Side-chain substitutions in a minibinder against a Tsukamurella barstar-domain protein

The starting design is a 66-residue helical minibinder that lies against a barstar (barnase inhibitor) domain-containing protein from Tsukamurella.

Starting design: SEALREIDREEEAVNRVFDGILETIKVEFKRAGKPATSIVKAWKAVNRVRRRPRDEFNRLRREVRA

Target: MTTLPQFLASGSGVALTGVDLDSLKQRERPRVLVARGSRMRTKAALLDEVSAVLQFPLDFGANWDALADCLGDLGWFGGPALVVVAIAEAEQVLADEAGSFDVFVSVLADRGVQVLLSTGDDADDEAVRSAWSDAGLTVAAIA

The binder's second helix makes most of the contacts. Its Val40 and Trp43 cover the target strand and loop from Leu16 to Val19, while its Lys44, Arg48, Arg51 and Arg54 face target aspartates. The first helix, bearing positions 26 and 30, reaches the target's chain ends. All structures and binding outcomes here are computed, and none has been measured. Each mutant is compared with the parent sequence, meaning the best design so far.

1. What do K44T and N47Q do? Lys44 pairs with target Asp125 and hydrogen-bonds to Thr119 and the backbone of Gly120 and Ala123; binder Asn47 bonds to target Gly18's backbone. Prediction: The mutant is computed to be unfavorable. It has no reliable pose, but threonine is probably too short to replace lysine's network.

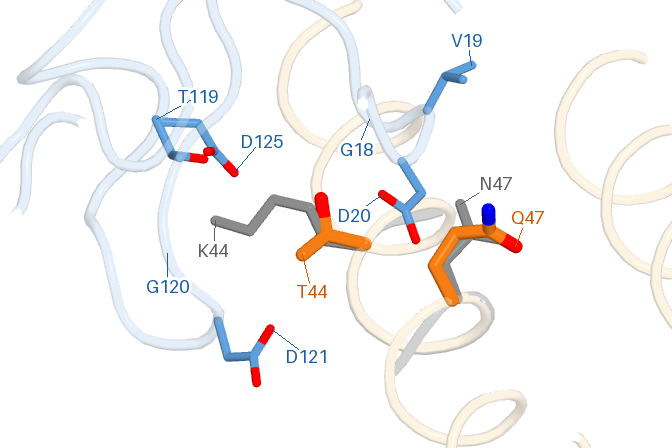
K44T and N47Q overlaid on the parent pose near target Gly18 and Asp125, with old side chains gray, new ones orange and target residues blue. In every panel, a dashed line is a polar contact in that particular model; the text counts only contacts that most of the models share.

2. How do K30E and K41Q fare, when Lys30 rests against target Met1 and Lys41 only grazes target Asp125? Prediction: The pair is predicted to stabilize the complex and joins the parent sequence. Glu30 skims target Met1, Gln41 skims target Ala123 and Asp125, and Val40 gains target Ala141. These light contacts do not clearly explain the gain.

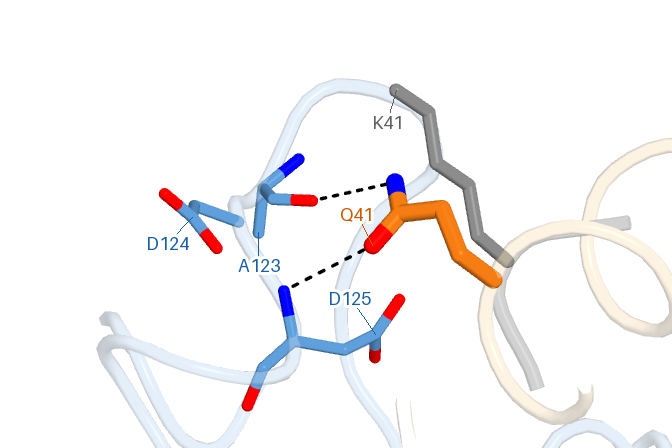
K41Q beside target Ala123, Asp124 and Asp125.

3. Trp43 covers target Gly18, Val19 and Ala143, and Arg48 lies against target Asp121. What follows from W43V with R48H? Prediction: This is computed to be unfavorable. His48 hydrogen-bonds to target Asp121, but Val43 no longer reaches target Ala143, so losing the broad ring may be the cost.

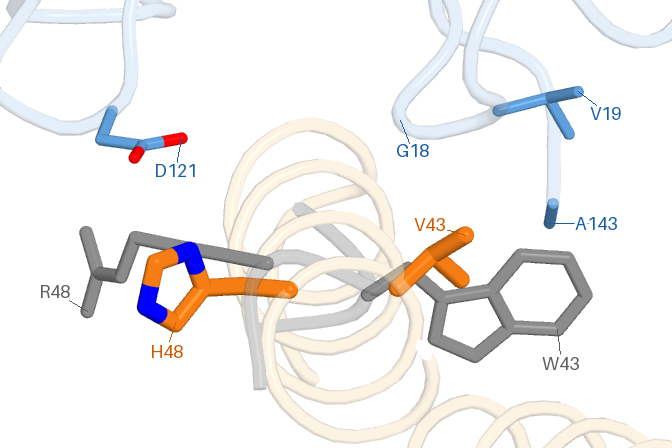
W43V and R48H with target Gly18, Val19, Asp121 and Ala143.

4. Arg51 and Arg54 form salt bridges with target Asp121 and Asp20, respectively. What happens with R51K and R54K? Prediction: They are predicted to destabilize the complex greatly, leaving its arrangement uncertain. Since charge is preserved, arginine's reach or its forked hydrogen-bonding group probably matters at one or both sites.

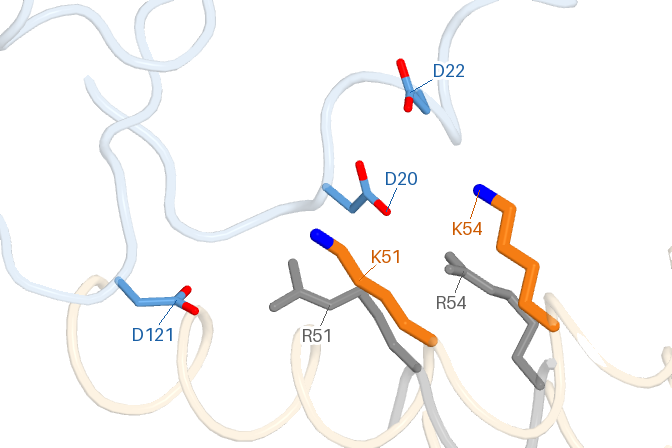
R51K and R54K near target Asp20, Asp22 and Asp121.

5. What about R51H and R54A, at those same bridges to target Asp121 and Asp20? Prediction: The mutant is computed to be strongly unfavorable. No dependable pose emerges, plausibly because neither mostly neutral histidine nor alanine offers an aspartate a full countercharge.

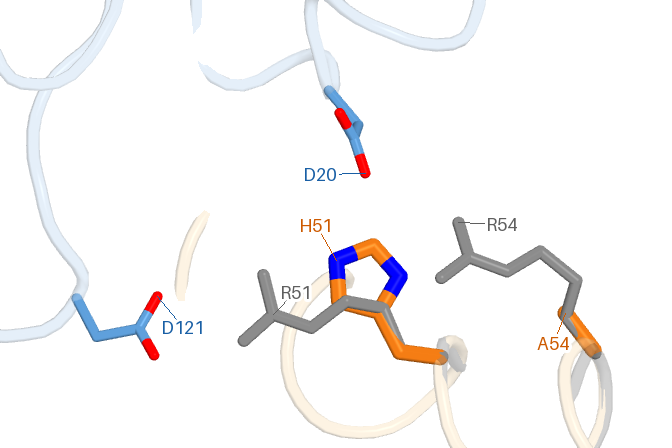
R51H and R54A overlaid on the parent pose near target Asp20 and Asp121.

6. Thr37 hydrogen-bonds to target Glu126 and touches Arg129 on the same target helix. What does T37I do? Prediction: It is computed to be favorable and is carried forward. Ile37 settles against target Asp125 and Ala141, suggesting that nonpolar packing outweighs the hydrogen bond. Binder Ala36 gains target Met1, Ile39 gains target Ala143, and Arg48 forms a salt bridge with target Asp121, although Val40 leaves target Asp125.

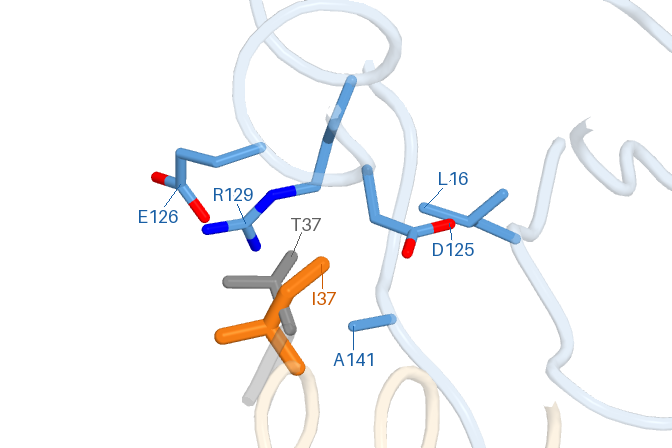
T37I among target Asp125, Glu126, Arg129 and Ala141.

7. Where do I39P and R51E lead, given that Ile39 contacts target Met1 and Ala143 while Arg51 pairs with target Asp121? Prediction: They are predicted to destabilize the complex severely, and the binder cannot be placed reliably. Proline may disrupt the helix, and glutamate may repel the aspartate.

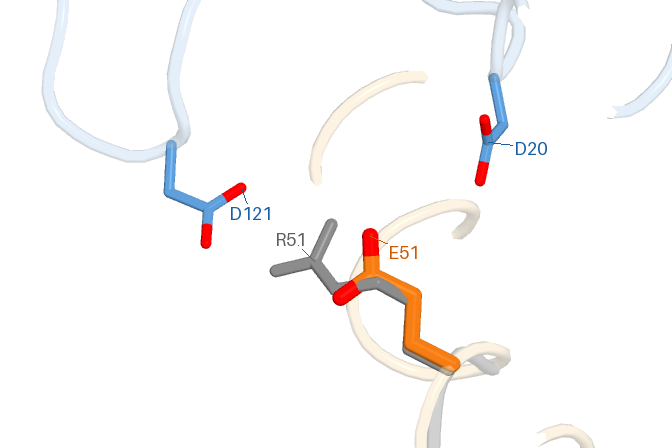
R51E overlaid on the parent pose near target Asp20 and Asp121.

8. Ala36 touches target Met1 and Ala141; Ile39 touches target Met1 and Ala143. How do A36G and I39M compare? Prediction: The pair is computed to be strongly unfavorable. Gly36 hardly reaches target Ala141, Met39 keeps only target Ala143, and Glu30 also loses target Met1. Thinner packing and glycine's weak helix preference could both contribute.

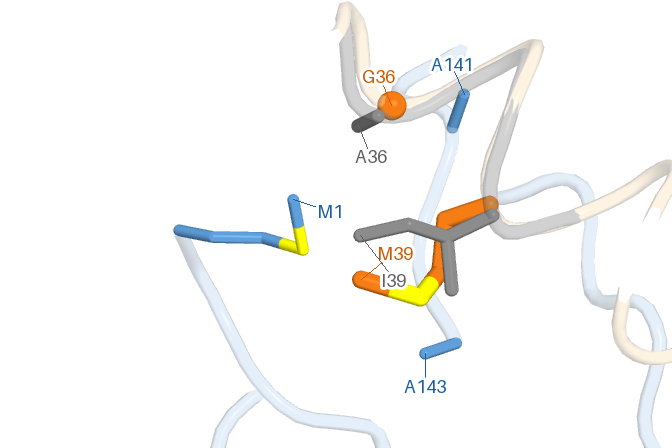
A36G and I39M facing target Met1, Ala141 and Ala143.

9. What comes of K26M and A36T, when Lys26 merely brushes target Thr3 and Ala143 and Ala36 meets target Met1 and Ala141? Prediction: This mutant is predicted to stabilize the complex and becomes the parent sequence. Met26 lies against target Met1 and Ala143, Thr36 spans target Ala141 to Ala143, and Ile37 adds target Glu126 and Arg129. Fuller coverage of the chain ends may outweigh contacts lost by binder Ile39 and Val40.

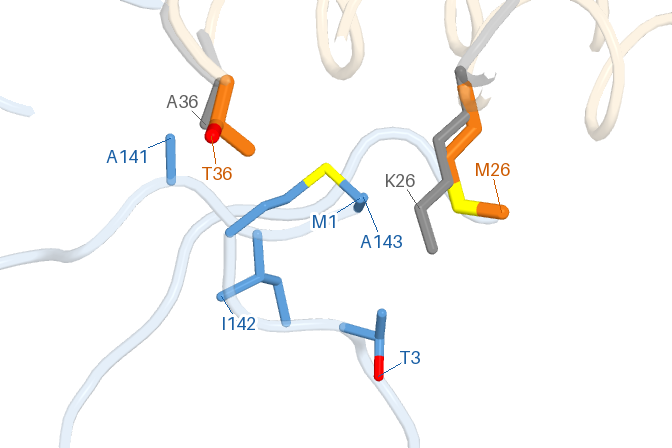
K26M and A36T with target Met1, Thr3 and Ala141 to Ala143.

10. Glu30 sits against target Met1, and Arg51 bridges to target Asp121. What is the effect of E30Y with R51W? Prediction: The result is computed to be highly unfavorable, with no trustworthy pose. Tryptophan cannot form the salt bridge, a likely cause, though tyrosine may contribute.

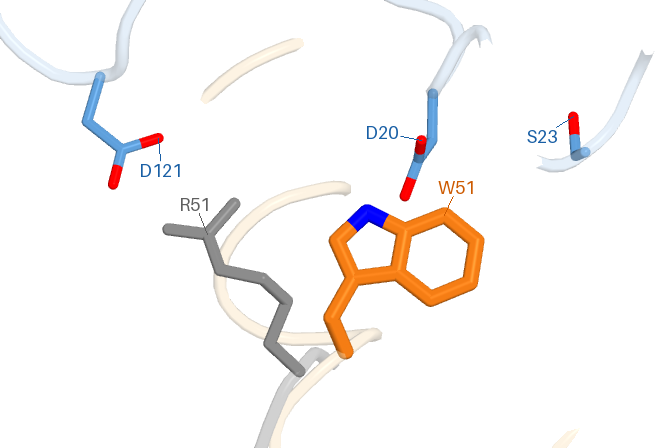
R51W overlaid on the parent pose near target Asp20, Ser23 and Asp121.

11. How about V40Q and Q41H, where Val40 rests on target Leu16 and Thr17 and Gln41 on target Asp125? Prediction: They are predicted to destabilize the complex greatly. The pose is uncertain; a longer, polar glutamine may suit the strand poorly, but histidine's share cannot be separated.

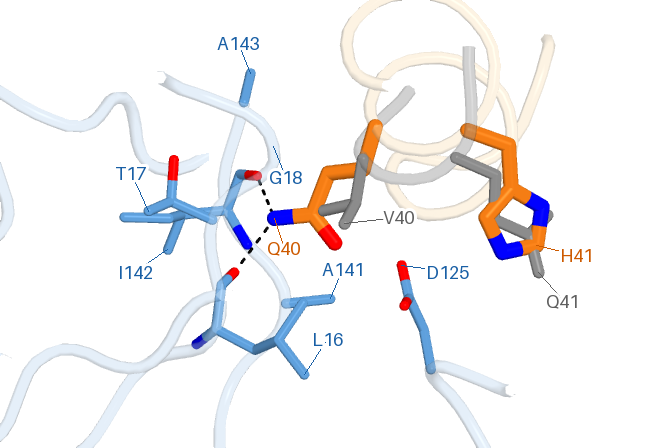
V40Q and Q41H near target Leu16, Thr17 and Asp125.

12. With Glu30 on target Met1 and Val40 on target Leu16 and Thr17, what do E30K and V40I bring? Prediction: The mutant is computed to be strongly unfavorable. Lys30 retains its partner and Ile40 adds target Gly18, Ala141 and Ile142, but Met26 loses target Met1 and Ala143, and Ile37 loses target Arg129. Extra bulk may lift neighboring residues away, or the charge reversal may matter.

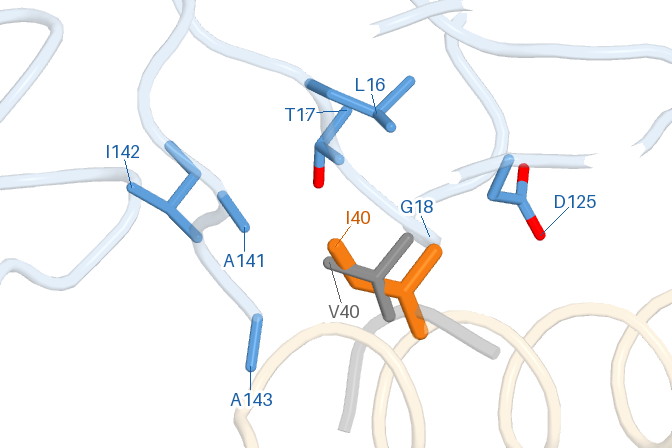
V40I among target Leu16, Thr17, Gly18, Ala141 and Ile142.

13. Ile37 contacts target Asp125, Glu126, Arg129 and Ala141, while Val40 covers target Leu16 and Thr17. What happens with I37D and V40N? Prediction: They are predicted to destabilize the complex severely. Asp37 forms a salt bridge with target Arg129 but approaches its acidic neighbors Asp125 and Glu126. Asn40 hydrogen-bonds to the target backbone at Gly18 and Ile142, while binder Met26 and Ile39 lose target Ala143. Repulsion and the cost of burying polar groups probably outweigh the new bonds.

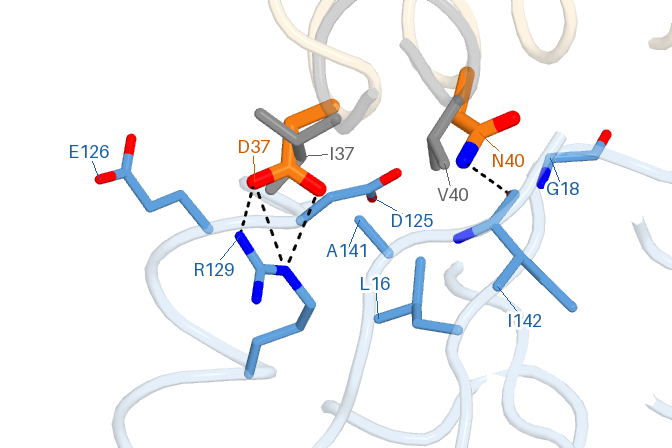
I37D and V40N with target Gly18, Asp125, Glu126, Arg129 and Ile142.

14. What do K44G and R48K do, when Lys44 engages the target's Thr119 loop and Asp125, and Arg48 bridges to target Asp121 and Asp122? Prediction: This is computed to be highly unfavorable, and no clear binding mode appears. Glycine removes the side chain behind a whole polar network, a plausible cause, while lysine may imitate arginine poorly.

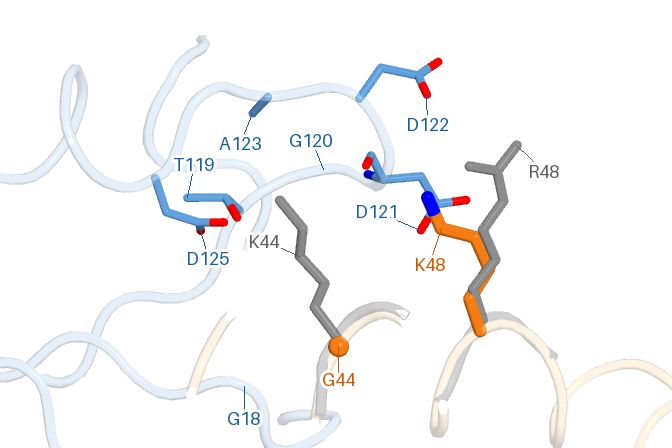
K44G and R48K overlaid on the parent pose near target Thr119, Asp121, Asp122 and Asp125.

15. How does W43N alone fare, replacing the ring over target Gly18, Val19 and Ala143? Prediction: It is predicted to destabilize the complex. Asn43 keeps the first two contacts but misses target Ala143, as valine does, suggesting that tryptophan's breadth matters. Met26 also loses target Met1, and Ile37 loses target Arg129.

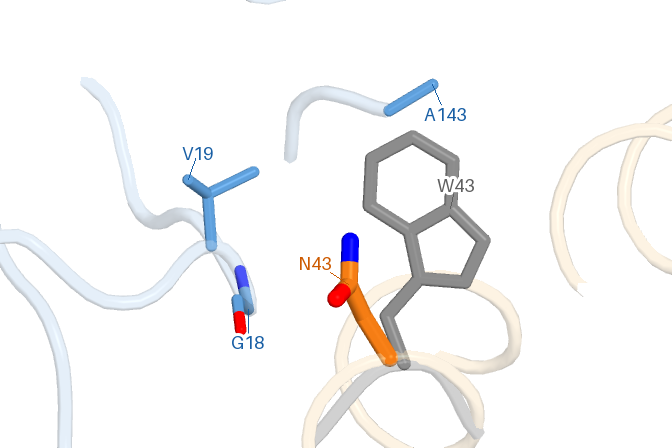
W43N beside target Gly18, Val19 and Ala143.

16. Gln41 leans on target Asp125, and Trp43 on target Gly18, Val19 and Ala143. What results from Q41K with W43V? Prediction: The pair is computed to be strongly unfavorable. Lys41 still touches target Asp125, while Val43 misses target Ala143. The lost contacts match those of W43N, so they leave the larger penalty unexplained.

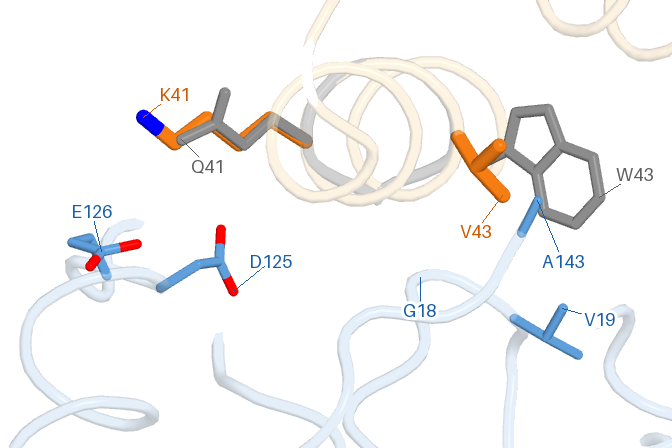
Q41K and W43V with target Gly18, Val19, Asp125 and Ala143.

17. What does Q41K do by itself, where Gln41 meets target Asp125? Prediction: It is predicted to destabilize the complex greatly. No reliable pose is available to explain why lysine fares so badly beside an aspartate. The result suggests that position 41 contributes to the outcomes of mutants 2 and 16.

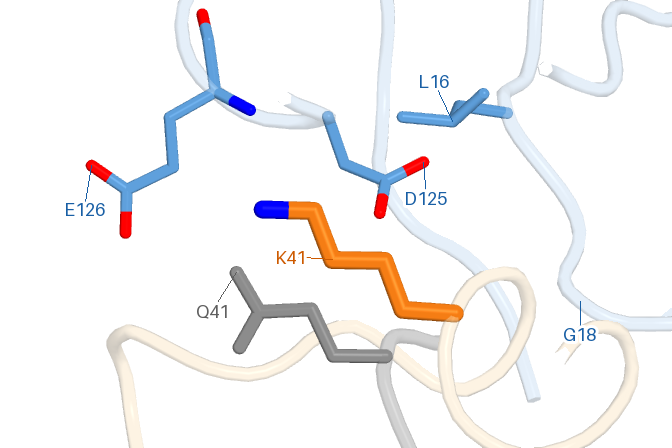
Q41K overlaid on the parent pose near target Asp125 and Glu126.

The best design carries K26M, K30E, A36T, T37I and K41Q. It is computed to be far more favorable than the start, with a confidently modelled interface.

Final design: SEALREIDREEEAVNRVFDGILETIMVEFERAGKPTISIVQAWKAVNRVRRRPRDEFNRLRREVRA

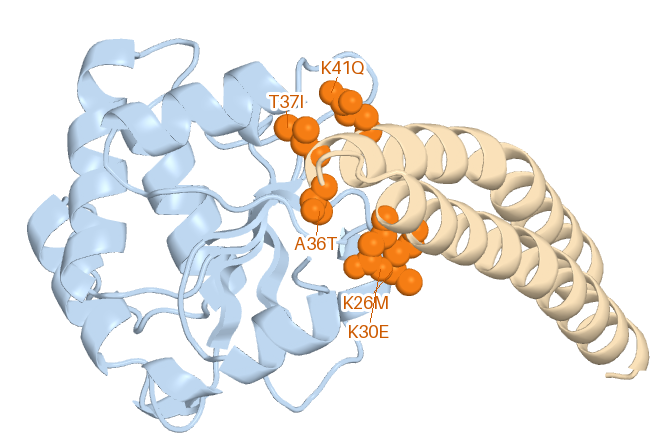
The final complex, with the target pale blue, the binder pale orange and side chains that differ from the start as orange spheres.

What, then, does this target want? At its acidic loops, the predictions favor long, basic side chains: Arg48 for target Asp121 and Asp122, Arg51 for target Asp121, Arg54 for target Asp20, and Lys44 linking the target's Thr119 loop to Asp125. Binder Asn47 adds a hydrogen bond to the target backbone. These positions change only in paired substitutions, so their individual weights are uncertain.

Around the target's strand and chain ends, the predictions favor fitted, largely nonpolar packing from the binder: broad Trp43, compact Val40, branched Thr36, Ile37 and Ile39, and flexible Met26, accompanied by Glu30 and neutral Gln41. They disfavor lysine at 41 and smaller residues at 43. Judging from the pairs, they also weigh against larger or polar residues at 40, acids facing target acids, glycine or proline in the second helix, and treating lysine as interchangeable with arginine.